Researcher: The target is the ribosomal-processing cysteine protease Prp from Phascolarctobacterium.

Target sequence: MIRYELNMTPNDIDLKIAGHDEEHSKEFHAVCGMVSAVSQSCVYGIVHFCDDYELAEYAPGRIRVKAKNQPTARALCLSCVAGLNAIKQQFPSDFEG

Starting antibody Fv, with heavy (HC) and light (LC) chains each numbered sequentially: VH: EVQLQESGPSLVKPSQTLSLTCSVTGVSIDNFILNWIRKFPGNKFEYMGYIFGPSYKSYNPSLKSRISFTRDTSKNQFYLKLNSVTTEDTATYYCAILQQGIWGAGTTVTVSS VL: DVVMTQSPVSLPVSLGDQASISCRSSQSRLSENGYSNLHWFLQKPGQSPKLLIYKNSNRASGVPDRFSGSGSGTDFTFKISRVEAEDLGVYFCFQKFKSRYTFGGGTKLEIK

Co-folded model of the target and the binder:
């Protein structure tokens, strides 16, 4: 099951995305592809545009990004969550909670 | 234990292409930002750029027209090509995973006739 | 373009002395863009660079507590409280700025 969480304080960002492995049914596989595309776009944006970040986890089906709460990192992470929210709204049974 | 090792020619003639390999053990290259750095005579370091994931690359603008990075995940290696070299490209070349503070031993390349 | 300036270029010491090395960035980005990403490493002849301090003041794994870093803005300092023979070599600062790293010119720590 796919899960994600964004924790944001005035100084720090902690974004977690997990469970988007490519397996199970054809529908779940397609939804995992959507989640992977959204989350990889965010990671690549952070790596390219941000200076103070950490890829705490970066492996198939498991991403954790920590960054300072700077305008660019904040916008990238909020945009990522907005995309994940839209996917979850269409495919709620493939997500936890 | 994570280890990086550069390999390639120690002597290259002007106008040729310099090709270097970084061999990585202990981790998958897929999971890390992979860097190239060089050190000129006189202790001057220059950041050359990175490759991250299958297609994300960033090059130092001073080298952009001459440099390219590639990788091969099946061999756990990543590569540097520098075209049209001159004597000013004589340096010790390093590969590195800078976020973890891990550097290769370096390989010295001399560009000379 | 960011220029990193280290001083001194050469620092002769006796064993047991305190050593202090300065690194100055030509630009300050106090609220953004990774000034907390200033790092220090040591390179001995024929050896790989060895990270000592990352993100201004954090010691890398296995680095003795006699090594420390401090500073902010454009001015940063690296210190060794009591120099040992194994500490000799060339020290560099480096910093990430807009997806690129910039390096100081180095400080050679050597015996008087």

Modeller: All structures and binding changes here are computed predictions, unconfirmed by measurement.

Researcher: Characterise the effect of LC N33R with LC K96F on binding.

Modeller: Predicted binding suffers. Neither the starting antibody nor this variant docks convincingly, so contacts cannot explain the decline. The start remains the parent sequence.

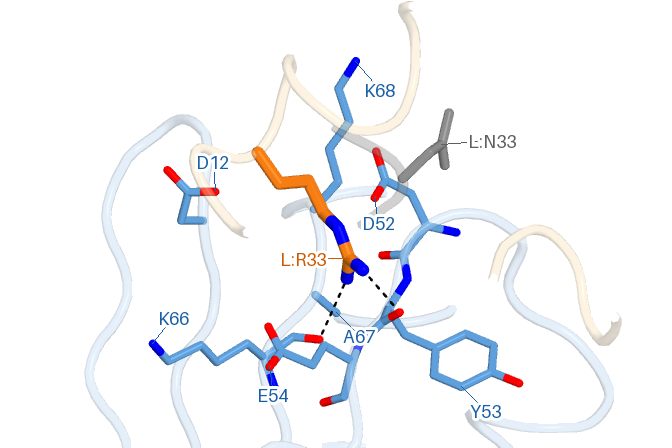
LC N33R near target D52, Y53 and K68, with the old binder overlaid on the new pose, the old side chain gray, the new one orange and target residues blue. Each close-up shows one of several predicted models, with close polar atoms joined by dashes; the text follows the consensus of the predictions, so the two can differ.

Researcher: Does HC Y56F tighten or loosen the modelled complex?

Modeller: It tightens the modelled complex. A credible pose appears, with HC F56 in CDR-H2 resting against Y44 and H48 on a target helix. Only a hydroxyl is removed, which suggests that a nonpolar ring suits this aromatic patch. This variant becomes the parent sequence.

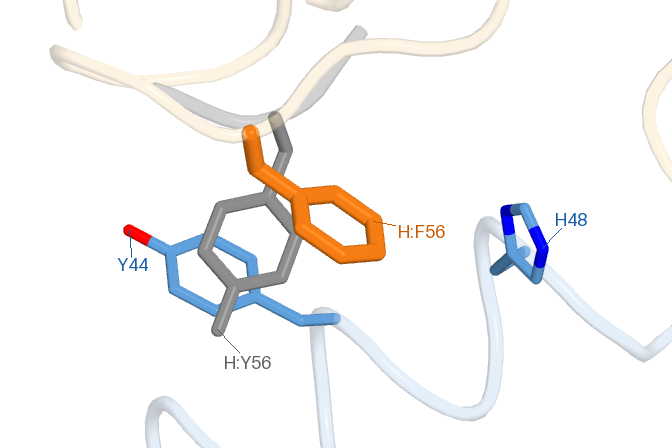
HC Y56F with target Y44 and H48.

Researcher: Is HC G53N with HC S58R an improvement over the parent sequence?

Modeller: No, it's a large predicted step backward. In CDR-H2, HC G53 grazes the target's Y44 and HC S58 its H48. Larger side chains may crowd that helix, though either mutation could be why the variant has no reliable pose.

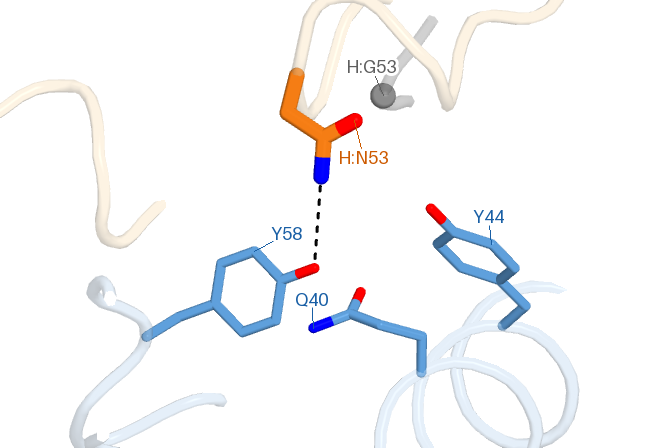
HC G53N with target Q40, Y44 and Y58.

Researcher: How do HC Y50F and HC S58E together affect binding?

Modeller: Predicted binding suffers badly, and the pose becomes uncertain. HC Y50 in CDR-H2 lies against target V47 and hydrogen-bonds to target H48, a bond phenylalanine cannot make. That loss may matter, but so may the new charge at HC 58.

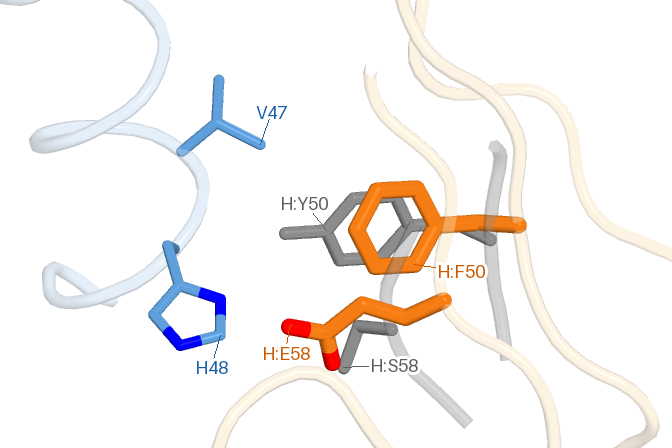
HC Y50F and HC S58E with target V47 and H48.

Researcher: Do HC N31T and HC F32H tighten or loosen the complex?

Modeller: Neither; modelled binding is about the same. In CDR-H1, HC N31 brushes target Y58, A59 and P60, while threonine settles against Y58. HC 32 makes no lasting contact either way. LC N33 gains contact with target Q70, but the parent sequence stays.

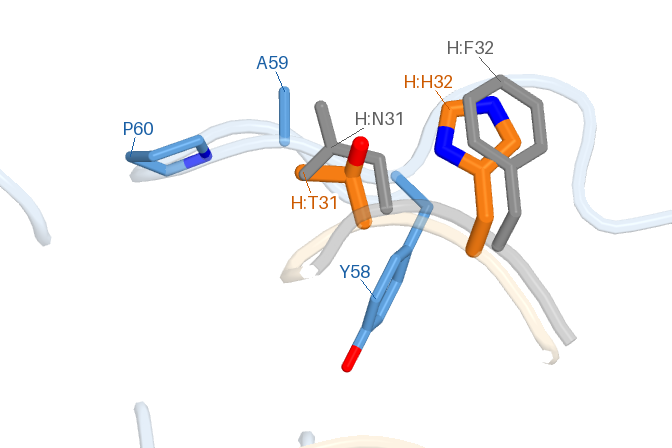
HC N31T and HC F32H with target Y58, A59 and P60.

Researcher: Does LC F97L improve on the parent sequence?

Modeller: No, it's predicted to be far worse, with no dependable pose. LC F97 only skims target D51, too little contact to explain this. Its ring may support the shape of CDR-L3.

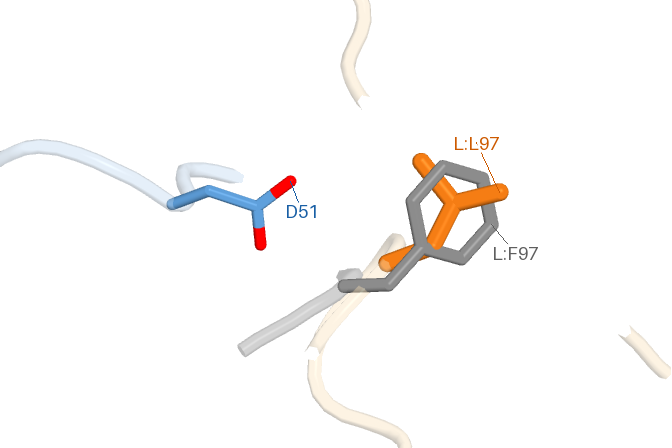
LC F97L with target D51.

Researcher: What is the effect of HC I33E with HC Q99M?

Modeller: Predicted binding suffers greatly, and docking becomes unreliable. HC I33 in CDR-H1 sits against target V47 and Y53, and HC Q99 in CDR-H3 also meets that tyrosine. Burying a carboxylate there could be costly, although the methionine may contribute too.

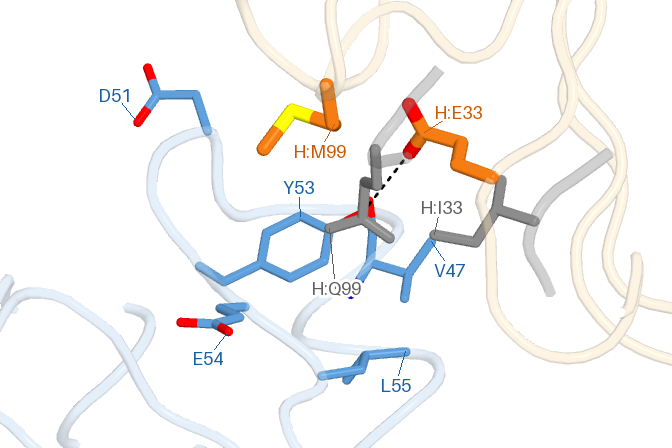
HC I33E and HC Q99M with target V47, D51 and Y53.

Researcher: Is the complex tighter or looser with LC K96Y?

Modeller: Much looser in the model, with no trustworthy pose. LC K96 in CDR-L3 hydrogen-bonds to target Y53 and the backbone of target V47 and C50. An aromatic side chain probably cannot replace an ammonium group that serves several acceptors at once.

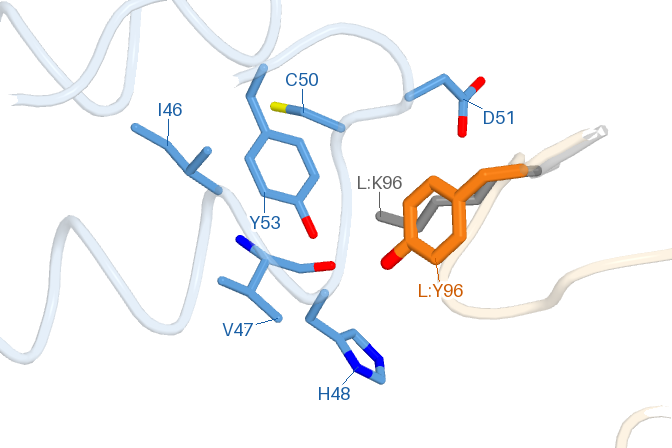
LC K96Y overlaid on the parent's pose, with target V47, C50, D51 and Y53.

Researcher: Is LC K55L an improvement?

Modeller: No, it's a major predicted setback. LC K55 in CDR-L2 forms a salt bridge with D52 in a target loop. Leucine cannot, and the pose is no longer secure, suggesting that this particular lysine pairing matters.

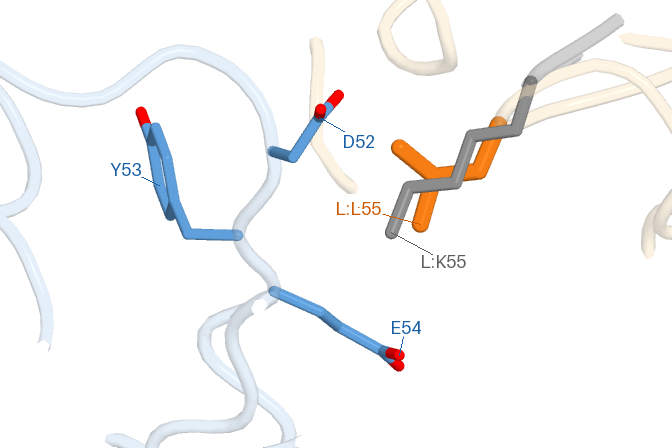
LC K55L with target D52, Y53 and E54.

Researcher: Characterise the effect of HC Y50V.

Modeller: Predicted binding falls sharply, leaving no clear pose. Valine lacks both the ring that meets target V47 and the hydroxyl that bonds to target H48. Together with the phenylalanine variant, this points to a need for the whole tyrosine, though the hydroxyl's role is not isolated.

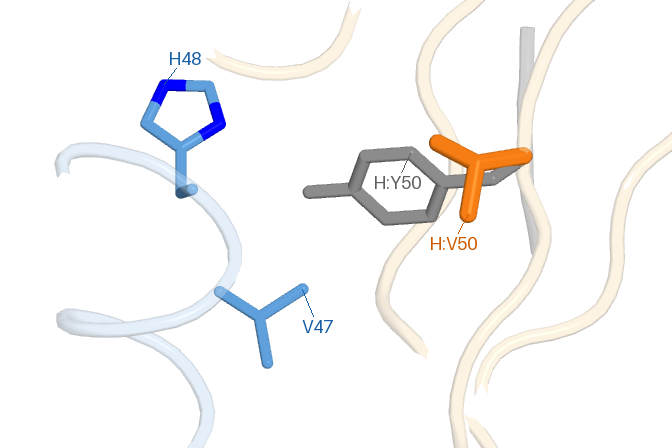
HC Y50V with target V47 and H48.

Researcher: Do LC K98T and LC S99E tighten or loosen the complex?

Modeller: They loosen the modelled complex greatly, and the pose is in doubt. In CDR-L3, the LC K98 backbone bonds to target D51, and LC S99 touches target H48. Threonine could keep a backbone bond, but together the mutations add negative charge near an aspartate, which may repel it.

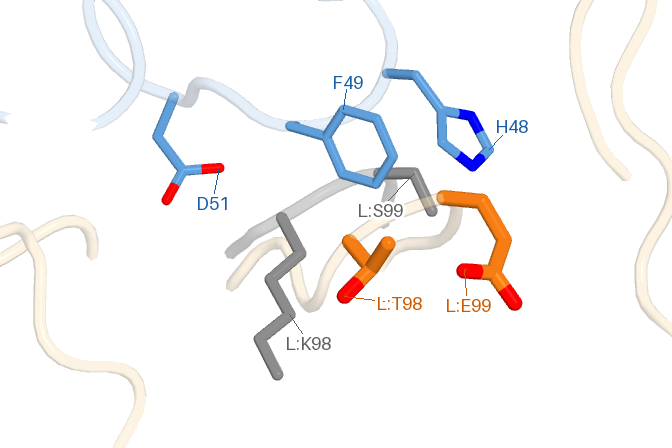
LC K98T and LC S99E with target H48, F49 and D51.

Researcher: Is LC Y35F better than the parent sequence?

Modeller: No, the prediction is far worse, without a convincing pose. LC Y35 in CDR-L1 leans on target K68, as phenylalanine could also do, so that contact doesn't explain it. The hydroxyl may suit these charged surroundings.

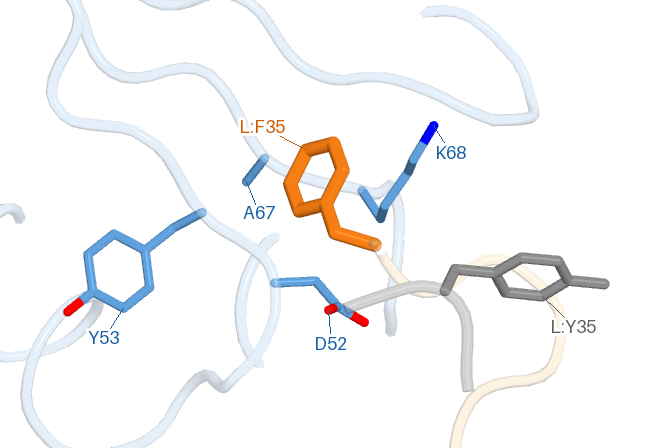
LC Y35F with target D52, Y53 and K68.

Researcher: How does binding respond to HC F52V with HC Q99I?

Modeller: It suffers heavily in the prediction, and no pose is reliable. HC F52 in CDR-H2 covers target V43, Y44, V47, L55 and Y58, a hydrophobic patch that valine is probably too small to fill. The mutation at HC 99, against target Y53, may share the blame.

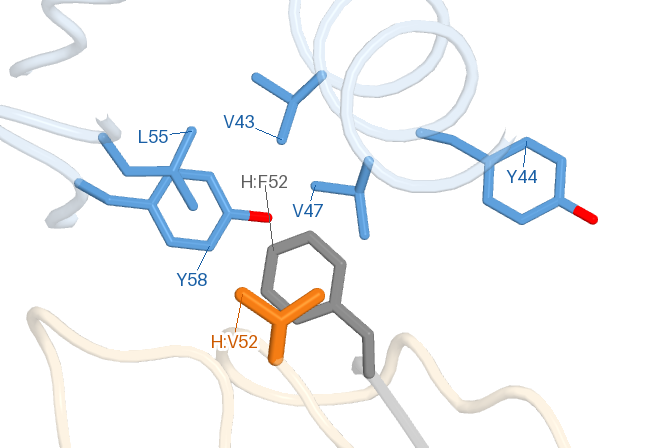
HC F52V with target V43, Y44, V47, L55 and Y58.

Researcher: Does LC K55R tighten or loosen the complex?

Modeller: It loosens the modelled complex markedly, leaving the pose uncertain. Arginine keeps the positive charge, yet fares badly, as leucine does. The salt bridge to target D52 seems to need lysine's size and geometry as well.

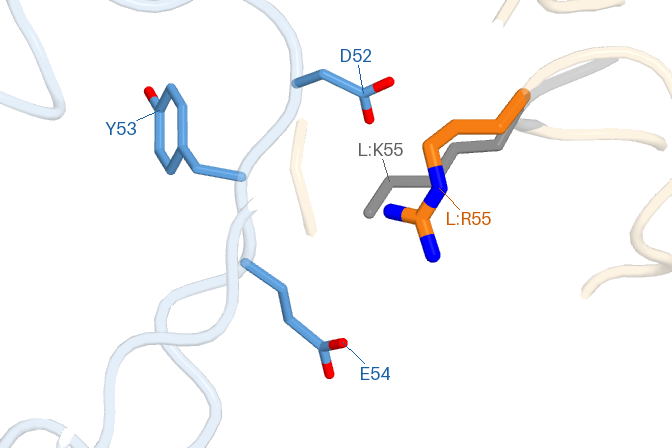
LC K55R with target D52, Y53 and E54.

Researcher: Is HC D30M with LC E32Y an improvement?

Modeller: No, it's a large predicted step backward, with no credible pose. HC D30 in CDR-H1 grazes target Y58, and LC E32 in CDR-L1 has a backbone hydrogen bond with target Q70. These contacts don't reveal why replacing the two acids with greasier residues costs so much.

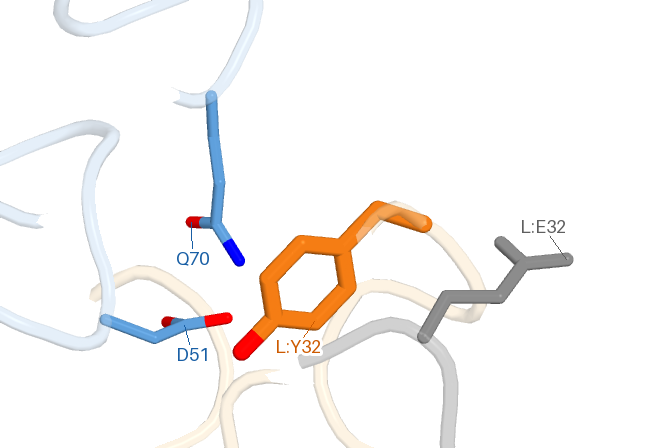
LC E32Y overlaid on the parent's pose, with target D51 and Q70.

Researcher: Characterise the effect of HC N31K with LC S99Y.

Modeller: Predicted binding is essentially unaltered, although the pose shifts. HC K31 trades asparagine's glancing contacts for a hydrogen bond to the target's A56 backbone, and LC Y99 reaches target F49 as well as H48. HC Q99 gains a hydrogen bond to target Y53, and LC N33 and LC Y35 bond to target D52. However, HC Y50 leaves target V47 and the LC K98 backbone releases target D51. Gains and losses apparently cancel, and the parent sequence stays.

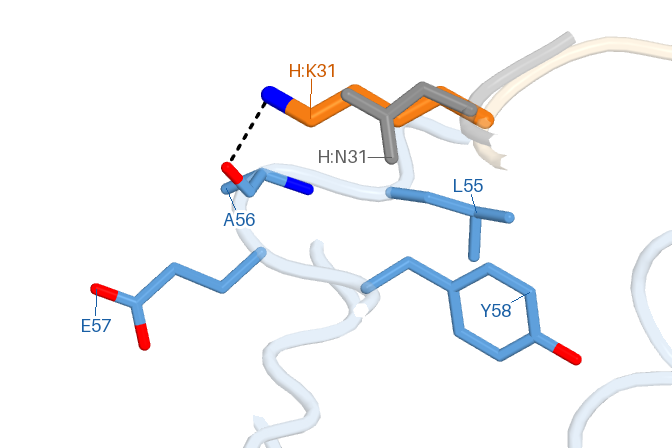
HC N31K with target L55, A56, E57 and Y58, the old binder overlaid on the new pose.

Researcher: Do HC N31V and HC Q99R tighten or loosen the complex?

Modeller: They tighten the modelled complex greatly. HC V31 nestles against target L55 and Y58, a nonpolar surface on which asparagine had little purchase. HC R99 keeps glutamine's contact with target Y53 and adds hydrogen bonds to the backbone of target D51 and Y53, plausibly through its longer reach and extra donors.

The pose shifts too. HC D30 now touches and hydrogen-bonds to target Y44, HC Y50 moves its packing from target V47 to H48, and HC F52 leaves target V43 and Y58. Neither mutation can be credited alone, and both enter the parent sequence.

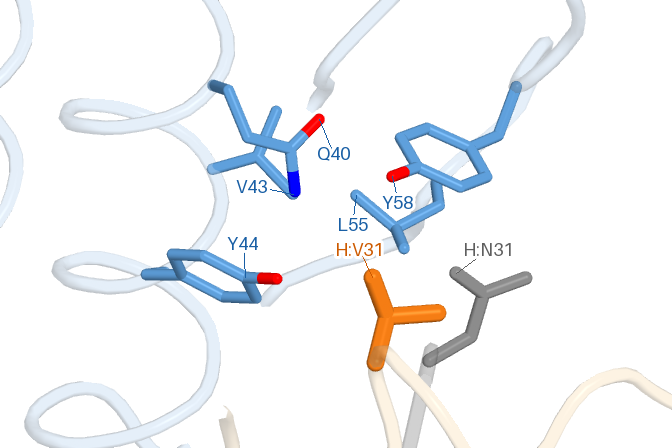
HC N31V with target Y44, L55 and Y58, the old binder overlaid on the new pose.

Researcher: Is LC S31N with LC K98Q an improvement over that parent sequence?

Modeller: Yes, a predicted improvement, and both are kept. LC S31 in CDR-L1 only brushes target D51, whereas the longer asparagine hydrogen-bonds to it. LC 98 has no persistent target contact before or after. The new bond is a plausible cause, but the two mutations are not tested separately.

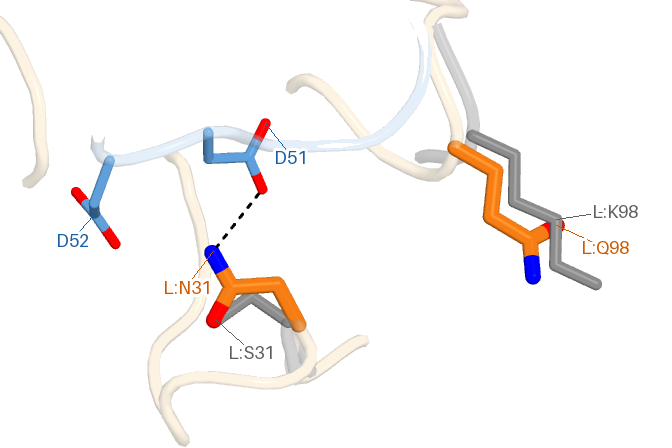
LC S31N and LC K98Q with target D51 and D52.

Researcher: Which design is best overall?

Modeller: That last variant, carrying HC N31V, HC Y56F, HC Q99R, LC S31N and LC K98Q. It has a confident modelled interface and is predicted to bind far better than the start.

Final sequence: VH: EVQLQESGPSLVKPSQTLSLTCSVTGVSIDVFILNWIRKFPGNKFEYMGYIFGPSFKSYNPSLKSRISFTRDTSKNQFYLKLNSVTTEDTATYYCAILRQGIWGAGTTVTVSS VL: DVVMTQSPVSLPVSLGDQASISCRSSQSRLNENGYSNLHWFLQKPGQSPKLLIYKNSNRASGVPDRFSGSGSGTDFTFKISRVEAEDLGVYFCFQKFQSRYTFGGGTKLEIK

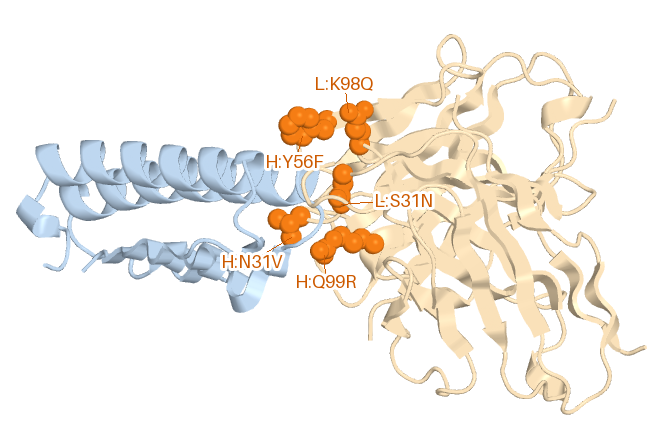
The whole final complex, with the target pale blue, the binder pale orange and side chains differing from the start as orange spheres.

Researcher: What does this target want from a binder?

Modeller: The predictions favor aromatic cover for the target helix running through Y44, V47, H48 and F49. HC F52 and HC F56 supply nonpolar rings, helped by HC P54, while HC Y50 hydrogen-bonds to target H48 and HC D30 to target Y44. Nearby, target L55 and Y58 suit a small hydrophobic residue such as HC V31.

At the target's acidic D51 and D52 loop, they favor well-placed positive charges and hydrogen-bond donors. LC K96, LC N31 and LC N37 engage D51, while LC K55, LC N33 and LC Y35 engage D52. HC R99 bonds to the adjoining backbone, LC S99 to the target's H48 backbone, and LC E32 reaches target Q70, P71 and T72.

They disfavor replacing LC K55 or LC K96, shrinking HC Y50 or LC F97, and removing the LC Y35 hydroxyl. On the weaker evidence of paired mutations, also avoid shrinking HC F52, enlarging HC G53 or HC S58, and placing acids at HC 33 or LC 99.